Designing a nanobody against a Spiroplasma YlxR domain-containing protein

Target sequence: MVNKQIILRKDVASNKMYPKQEMIRIVKNNEGQIFIDLSKKANGRGAYLKPDPQAVEKIKKTRALERCLKVKITPEIYDLILKEINDNWD

Starting nanobody, numbered sequentially rather than by an antibody scheme: QVQLVESGGGLVQAGGSLRLSCAASERLSDTYIMGWFRQAPGKEREFVAAISRSGRYTDYADSVKGRFTISRDNNKNTISLQMNSLKPEDTAVYYCAATRVLYDRYLERGVDHWGQGTQVTVSS

Modelled complex:
């Protein structure tokens, strides 16, 4: 049995590297739409975030997600991330 | 390849009930948010209901809140839509949908897989 290689990505809140399967992927596509990408394969500019409500609060204050995706992030998008955390990550 | 098959449509009198089911060809619990859309003649397809991967969270269009209930049985790879207090304006083709993307609204453009649709007709 061949072991799969673990793919690491940078957590936008901490700037530390974690396996991408441990994080939420947020994407801005070519049409400027922002969404959570559960497949981790959607086309567009992506950012990864550890599924921690405190990380969400941190990036709201630092605007790290806005810088990474090069777009303003509405409060509705942060609420969507919190909903994903609460539904599937705790 | 995921295939979605709806069942349970039909003709019903106003005030009546129907239960729609959607069977998936493979397990979707780990990856997909599931939902229902509908399309009435001459109108755009519109969101009806969605259920999260775990089943913990549901969302509904305002027009169906309190009357429709979405549920999910991940052991049988099915979702269901219990439709109560049906009105003639609920007449439409109902489509099962599966998506791996989550917008701030459930937009049909984000849907990865559609069923073929089942007709619901509510007579007055």
């Amino acid at each position: 049995m061949v072991n799969k290689q673990i793919i690491l990505r940078k957590d936008v809140a901490s700037n530390k590297m974690y396996p991408k399967q441990e994080m939420i992927r947020i994407v801005k596509n070519n049409e400027g739409q922002i969404f959570i990408d559960l497949s981790k394969k959607a086309n567009g500019r992506g950012a990864y975030l550890k599924p921690d409500p405190q990380a969400v609060e941190k990036i709201k204050k630092t605007r790290a997600l806005e810088r990474c995706l090069k777009v303003k992030i509405t409060p509705e998008i942060y609420d969507l991330i919190l909903k994903e955390i609460n539904d599937n990550w705790d | 390849q995921v295939q979605l098959v709806e069942s349970g449509g039909g003709l019903v009198q106003a005030g009546g009930s129907l239960r729609l089911s959607c069977a998936a060809s493979e397990r979707l619990s780990d990856t997909y948010i599931m939902g229902w859309f509908r399309q009435a003649p001459g109108k755009e397809r519109e969101f009806v209901a969605a259920i999260s991967r775990s089943g913990r969270y549901t969302d509904y269009a305002d027009s169906v809140k309190g009357r429709f209930t979405i549920s999910r049985d991940n052991n049988k790879n099915t979702i269901s839509l219990q439709m109560n207090s049906l009105k003639p304006e609920d007449t439409a083709v109902y489509y099962c949908a599966a998506t791996r993307v989550l917008y701030d609204r459930y937009l049909e453009r984000g849907v990865d897989h559609w069923g073929q649709g089942t007709q619901v007709t509510v007579s007055s």

Nothing here was measured in the laboratory; all structures and effects on binding are computed predictions.

1. The first candidate combined p.Ile33Trp in CDR1 with p.Asp104Val in CDR3. The starting nanobody had no reliable pose, so neither old residue had assignable contacts. The calculation strongly favored the pair, which became the current lead. Trp33 rested against target Lys83, and Val104 against the target's helical Glu76 and Ile77. Removing an acid near Glu76 may have helped, but neither mutation was tested alone.

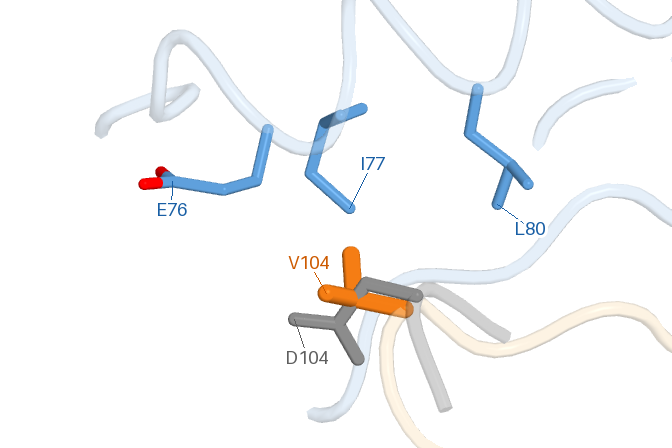
The p.Asp104Val site near target Glu76, Ile77 and Leu80, with the old side chain gray, the new one orange and target residues blue. Throughout, dashed lines are the polar contacts of just the one model drawn; only those that persist from model to model count as bonds in the text.

2. Next came p.Ser52Gly in CDR2 and p.Tyr103Asp in CDR3. Ser52 had hydrogen-bonded to target Asp87, and Tyr103 had lain against the target's strand residues Gln33 and Phe35. This candidate was disfavored. Gly52 and Asp103 only grazed the target. New hydrogen bonds from nanobody Trp33 and Ser54 apparently could not offset the lost hydroxyl and aromatic ring.

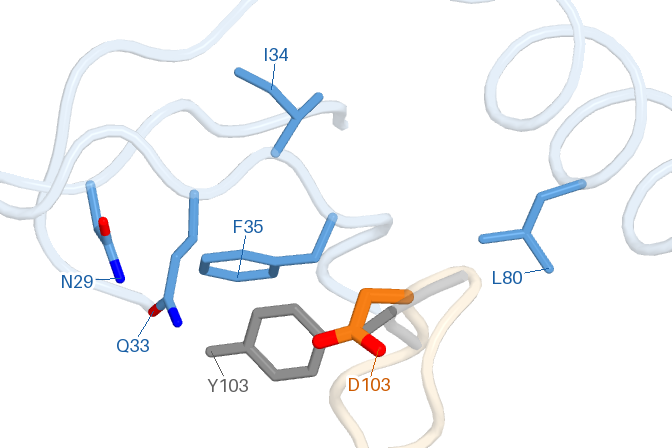
The p.Tyr103Asp site with target Gln33, Ile34, Phe35 and Leu80.

3. Two tyrosines changed through p.Tyr57Phe and p.Tyr103Gly. Tyr57, in CDR2, had covered target Lys83, Asn86 and Asp87, while Tyr103 had met target Gln33 and Phe35. The calculation strongly disfavored the result, and no dependable pose remained. Deleting a whole side chain at 103 was the more drastic change, though the two effects could not be separated.

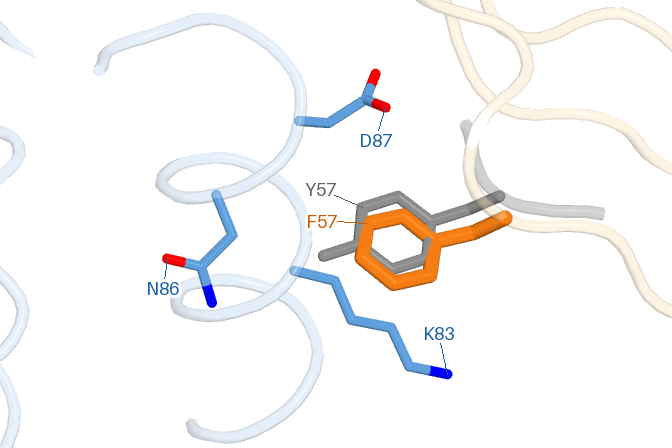
The p.Tyr57Phe site with target Lys83, Asn86 and Asp87.

4. The single mutation p.Val101Arg replaced a CDR3 valine that touched target Phe35. It was favored and entered the current lead. Arg101 kept that contact, possibly because arginine's long, flat-ended side chain suits an aromatic face. Nanobody Arg53 gained a hydrogen bond to target Asn88 and nanobody Arg100 reached target Leu38, while nanobody Tyr103 slipped off target Gln33.

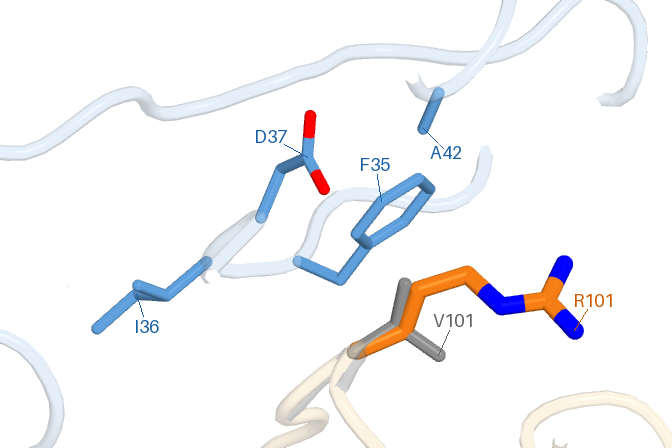
The p.Val101Arg site with target Phe35, Ile36, Asp37 and Ala42.

5. This candidate paired p.Arg100Thr and p.Leu107Gly in CDR3. Arg100 had made a backbone-to-backbone hydrogen bond with target Leu38 and leaned on Leu38 and Ser39; Leu107 had only brushed target Gln33. The calculation favored it, so both mutations were carried forward. Thr100 preserved the backbone bond and Ser39 contact, and Gly107 made no stable contact. Nanobody Thr31 now met target Leu38, while nanobody Arg53 lost its hydrogen bond to target Asn88. These shifts did not clearly explain the gain.

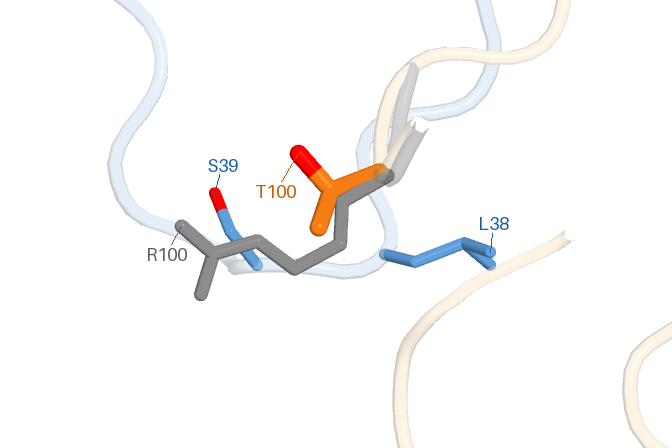
The p.Arg100Thr site with target Leu38 and Ser39.

6. The mutations p.Tyr57Ile and p.Tyr106His replaced one tyrosine lying on target Lys83, Asn86 and Asp87 and another, in CDR3, with no lasting contact. The calculation was essentially indifferent, and the current lead stayed. Ile57 still reached Lys83 and Asp87, His106 remained uninvolved, and nanobody Arg53 lost its backbone bond to target Asp87. A ring at 57 seemed dispensable.

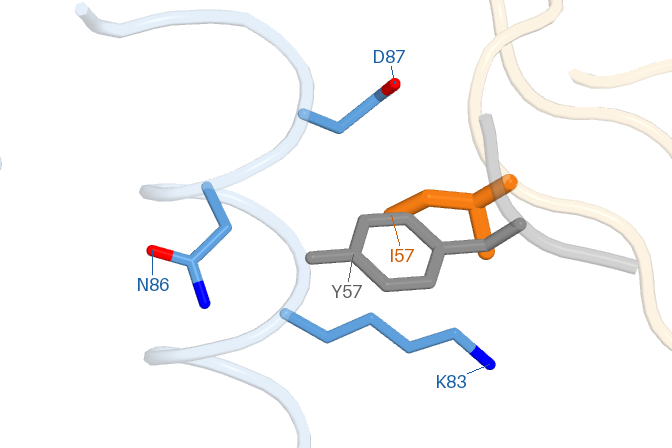
The p.Tyr57Ile site with target Lys83, Asn86 and Asp87.

7. Here p.Arg53Trp accompanied the reversion p.Arg101Val. Arg53, in CDR2, had formed a salt bridge with target Glu84, a backbone hydrogen bond to Asp87, and contacts with Leu38 and Asn88. Arg101 had rested on target Phe35. The pair was heavily disfavored and could not be placed reliably. Since earlier designs had held a pose with Val101, suspicion fell mainly on position 53.

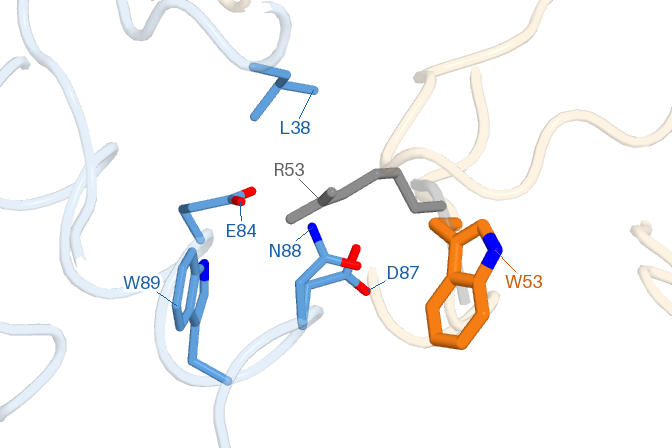
The p.Arg53Trp site with target Leu38, Glu84, Asp87 and Asn88.

8. Two phenylalanines arrived through p.Thr31Phe in CDR1 and p.Leu102Phe in CDR3. Thr31 had touched target Leu38. Leu102 had paired its backbone with target Ile36 and nestled among Ile36, Leu38 and Leu80. The calculation strongly disfavored this candidate, which had no trustworthy pose. Either ring, or both, may have crowded this hydrophobic patch.

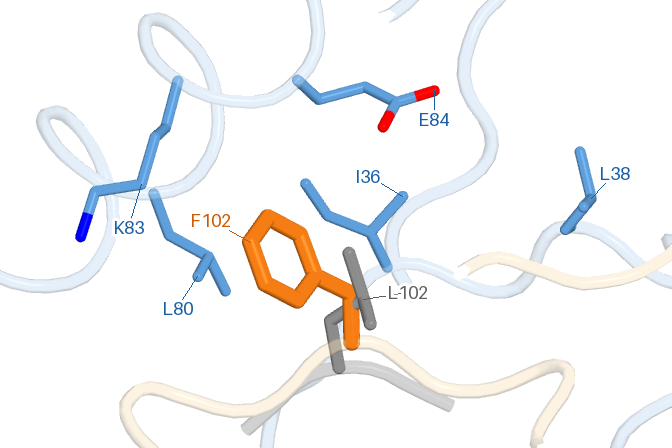
The p.Leu102Phe site with target Ile36, Leu38 and Leu80.

9. The next pair was p.Tyr103Met and p.Tyr106Asn. Tyr103 had lain on target Gln33 and Phe35, and Tyr106 had lacked a regular partner. The candidate was neither favored nor disfavored, and was not kept. Met103 reproduced both contacts, while Asn106 made none that lasted. A long, flexible nonpolar chain could apparently stand in for the ring at 103.

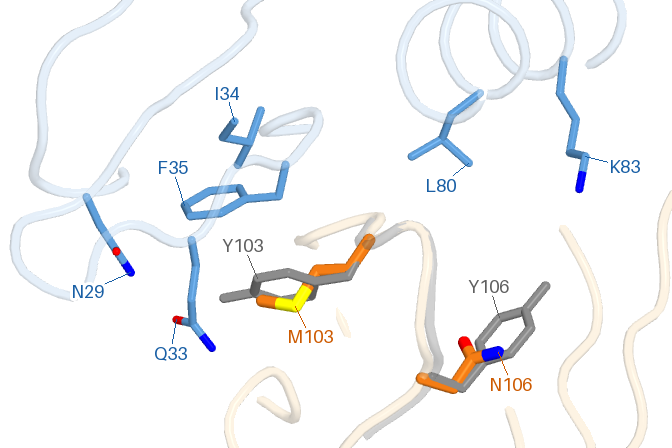
The p.Tyr103Met and p.Tyr106Asn mutations, with target residues including Gln33 and Phe35.

10. Now p.Leu102Phe was tested alone, replacing the leucine seated among target Ile36, Leu38 and Leu80. It was strongly disfavored. Phe102 kept the backbone bond and touched Ile36 and Leu80, but traded Leu38 for target Lys83 and Glu84. Nanobody Thr31 and Trp33 lost their contacts with target Leu38 and Lys83, respectively. The larger ring probably displaced its neighbors, a cost that a regained bond from nanobody Arg53 to target Asn88 did not repay.

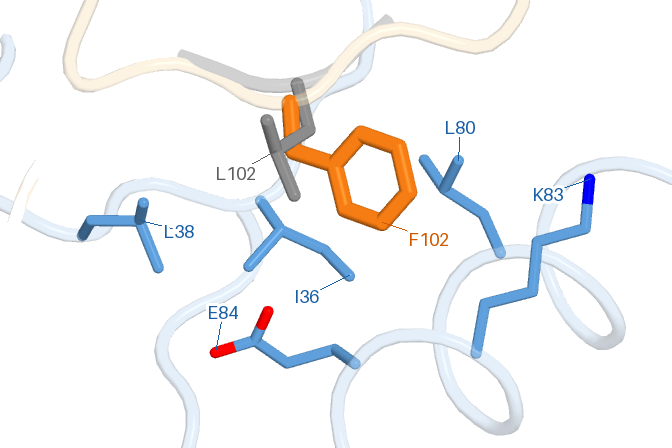
The p.Leu102Phe site with target Ile36, Leu38, Leu80, Lys83 and Glu84.

11. With p.Val104Asn, an amide replaced the valine lying against target Glu76 and Ile77. The calculation disfavored the exchange. Asn104 retained only Ile77, suggesting that this face of the helix preferred a nonpolar partner.

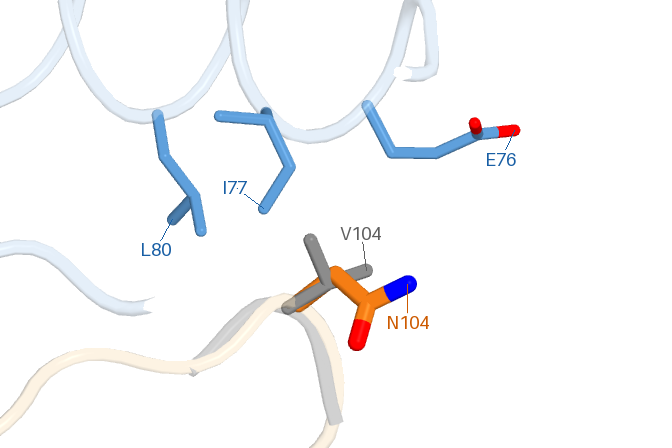
The p.Val104Asn site with target Glu76, Ile77 and Leu80.

12. On its own, p.Arg53Trp removed the arginine that paired with target Glu84 and met Leu38, Asp87 and Asn88. It was sharply disfavored, leaving no credible pose. This mutation alone could therefore account for candidate 7. Tryptophan cannot form the salt bridge, and its rigid bulk may also have fitted poorly.

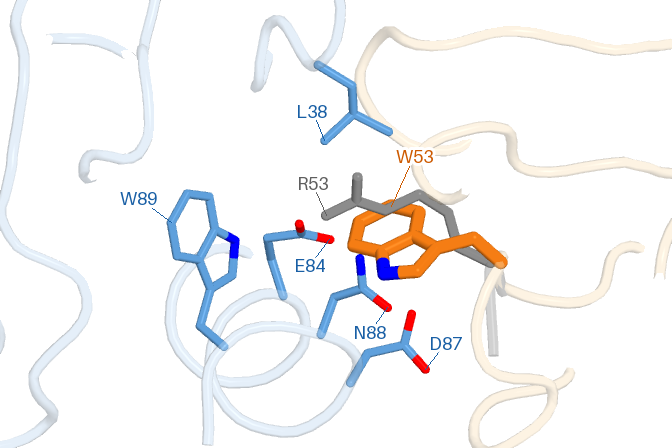
The p.Arg53Trp variant laid onto the current lead's pose, with target Leu38, Glu84, Asp87 and Asn88.

13. The mutations p.Ser52Thr and p.Ser54Asn enlarged two CDR2 serines. Both had hydrogen-bonded to target Asp87, Ser54 through its backbone as well as its hydroxyl. The calculation strongly disfavored the pair. Thr52 kept its bond and pressed against Asp87, but Asn54 bonded only to that residue's backbone. Nanobody Thr31 and Trp33 also lost their contacts. The loop around Asp87 seemed to have little spare room.

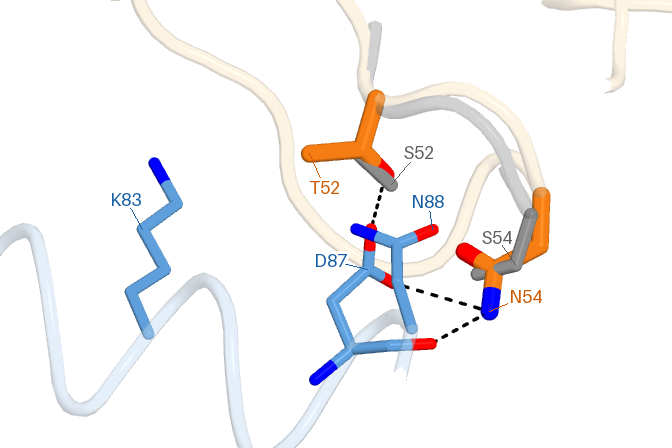
The p.Ser52Thr and p.Ser54Asn sites with target Lys83, Asp87 and Asn88.

14. This candidate joined p.Arg53Phe to p.Ser54Asn, altering the salt-bridge partner of target Glu84 and a hydrogen-bond donor to target Asp87. It was heavily disfavored, with no reliable placement. That echoed the result with tryptophan at 53, although Asn54 may have shared the blame.

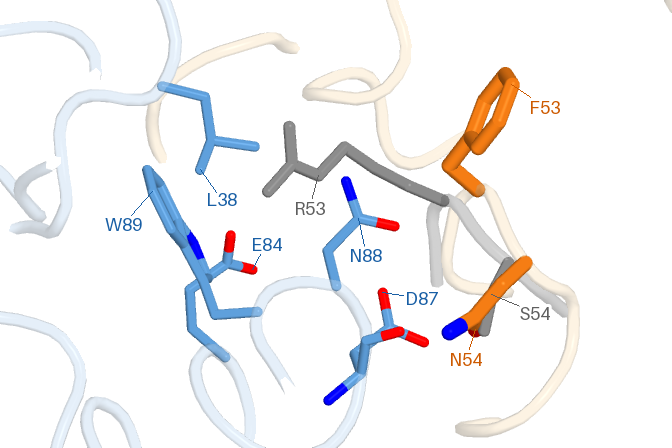
The p.Arg53Phe and p.Ser54Asn variant laid onto the current lead's pose, with target Leu38, Glu84, Asp87 and Asn88.

15. Next, p.Ser54Leu and p.Tyr103Ile replaced the serine bonded to target Asp87 and the tyrosine on target Gln33 and Phe35. The calculation strongly disfavored them. Leu54 kept the backbone bond and touched target Asp87 and Asn88, but had no hydroxyl to offer. Ile103 reached only Phe35. Nanobody Arg56 gained contact with target Asp87, while Trp33 left target Lys83. Added packing was apparently a poor substitute for the lost interactions.

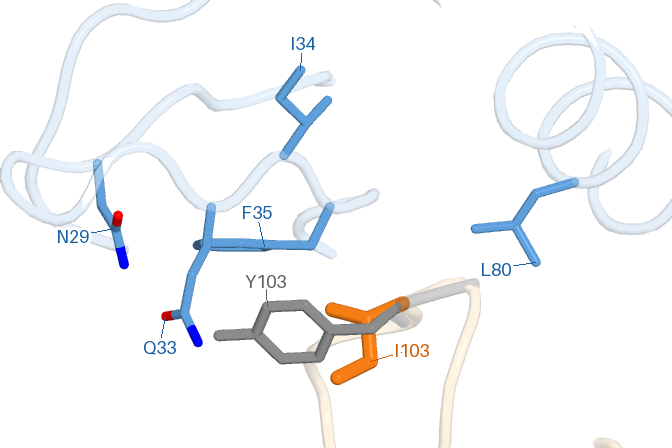
The p.Tyr103Ile site with target Gln33, Ile34, Phe35 and Leu80.

16. The mutation p.Trp33Ala removed the CDR1 ring resting on target Lys83. It was favored by the calculation and became the current lead. Ala33 merely grazed target Leu38, and nanobody Thr31 loosened from that residue. However, nanobody Tyr57 gained a hydrogen bond to target Asn86, and nanobody Leu102 and Val104 reached target Glu84 and Leu80, respectively. Removing bulk probably let these loops settle against the helix.

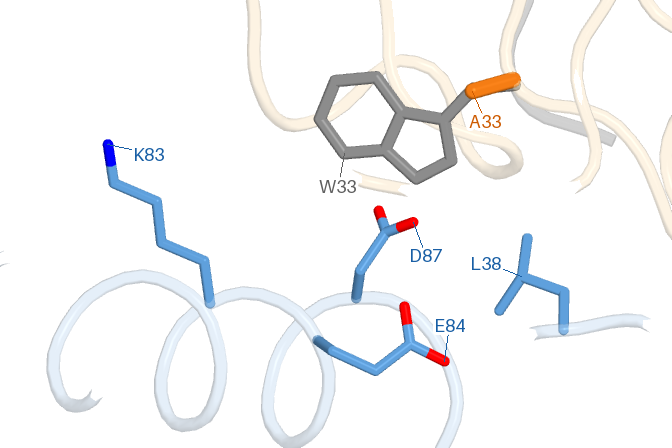
The p.Trp33Ala site with target Leu38, Lys83, Glu84 and Asp87.

17. Here p.Ser54Leu was combined with p.Thr100Leu. Ser54 had bonded twice to target Asp87; Thr100 had paired with the backbone of target Leu38 and touched Ser39. The combination was strongly disfavored. Both leucines kept their backbone bonds and added packing, and CDR2 gained further contacts with target Asp87 and Asn88. Yet the Ser54 hydroxyl was gone, and nanobody Leu102 and Val104 lost their newly won helix contacts. Either loss may have mattered.

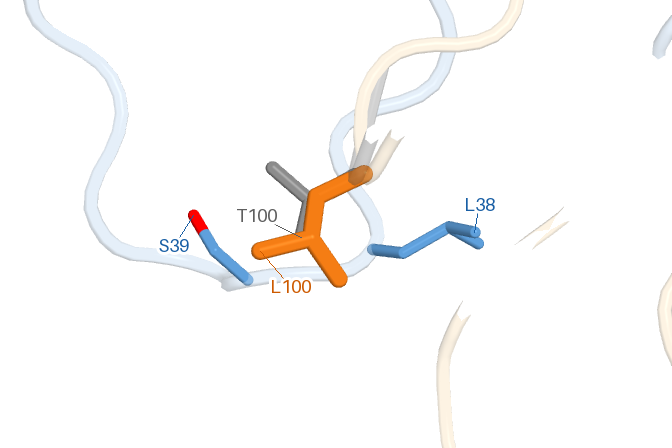
The p.Thr100Leu site with target Leu38 and Ser39.

18. With p.Thr31Leu, a larger side chain replaced a CDR1 threonine that now only skimmed target Leu38. The calculation showed no real preference, so Thr31 stayed. Leu31 did settle against Leu38, but this apparently peripheral contact added little.

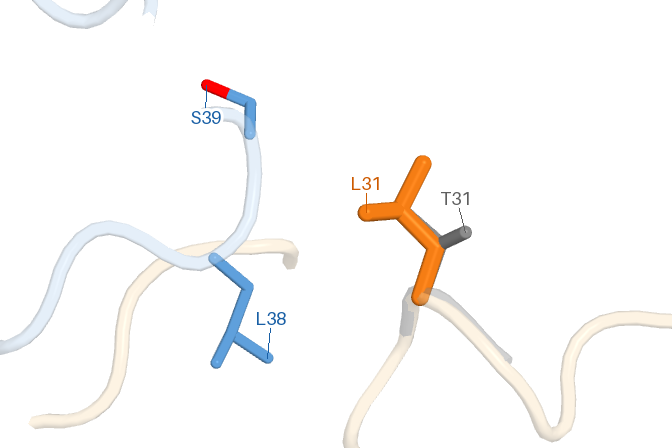
The p.Thr31Leu site with target Leu38 and Ser39.

19. The mutation p.Val104Phe enlarged the valine sitting on target Glu76, Ile77 and Leu80. It was disfavored. Phe104 touched only Glu76, nanobody Leu102 left target Leu80, and nanobody Arg56 lost its salt bridge to target Asp90. The ring was probably too large to sit where valine had.

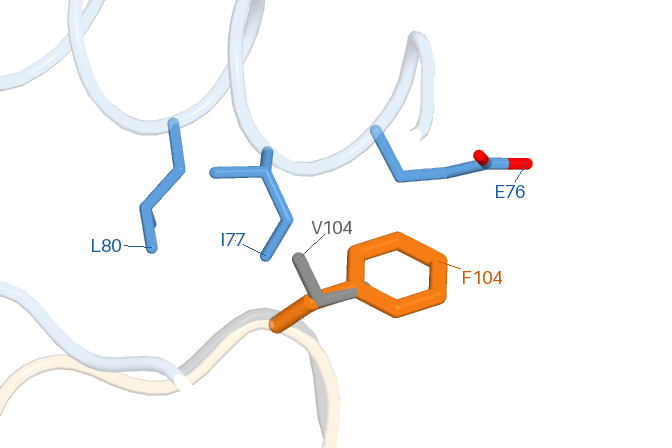
The p.Val104Phe site with target Glu76, Ile77 and Leu80.

Candidate 16 was the best overall, strongly favored over the starting nanobody and with a confidently predicted interface. Relative to the start, it carried p.Ile33Ala, p.Arg100Thr, p.Val101Arg, p.Asp104Val and p.Leu107Gly.

Final sequence: QVQLVESGGGLVQAGGSLRLSCAASERLSDTYAMGWFRQAPGKEREFVAAISRSGRYTDYADSVKGRFTISRDNNKNTISLQMNSLKPEDTAVYYCAATTRLYVRYGERGVDHWGQGTQVTVSS

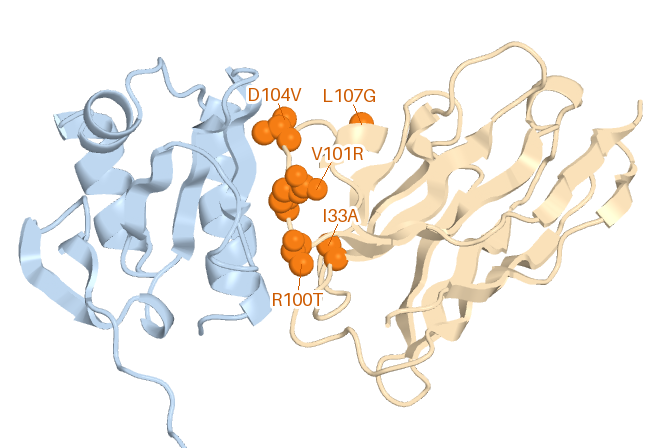
The final complex, with the target pale blue, the nanobody pale orange and side chains differing from the start as orange spheres.

The predictions favored a binder that gripped two regions of this target. In the first, CDR3 paired its backbone with target Ile36 and Leu38 through nanobody positions 102 and 100. The preferred side chains were leucine at 102 for the hydrophobic patch, compact nonpolar valine at 104 for the helix, and arginine at 101 with tyrosine or methionine at 103 for target Phe35. Nanobody Arg109 added a salt bridge to target Glu31, though it was never varied.

In the second region, CDR2 met the target's acidic C-terminal end. The predictions favored small serines at 52 and 54 for target Asp87 and arginine at 53 for target Glu84. The untested nanobody Arg56 paired with target Asp90, and position 57 accepted tyrosine or isoleucine.

Nanobody position 106 tolerated substitution, leucine at 31 made little difference, and alanine was preferred to tryptophan at 33. The predictions argued against aromatic rings at 53, 102 and 104, asparagine at 104, and combinations that shortened the side chain at 103 or replaced the serines around target Asp87.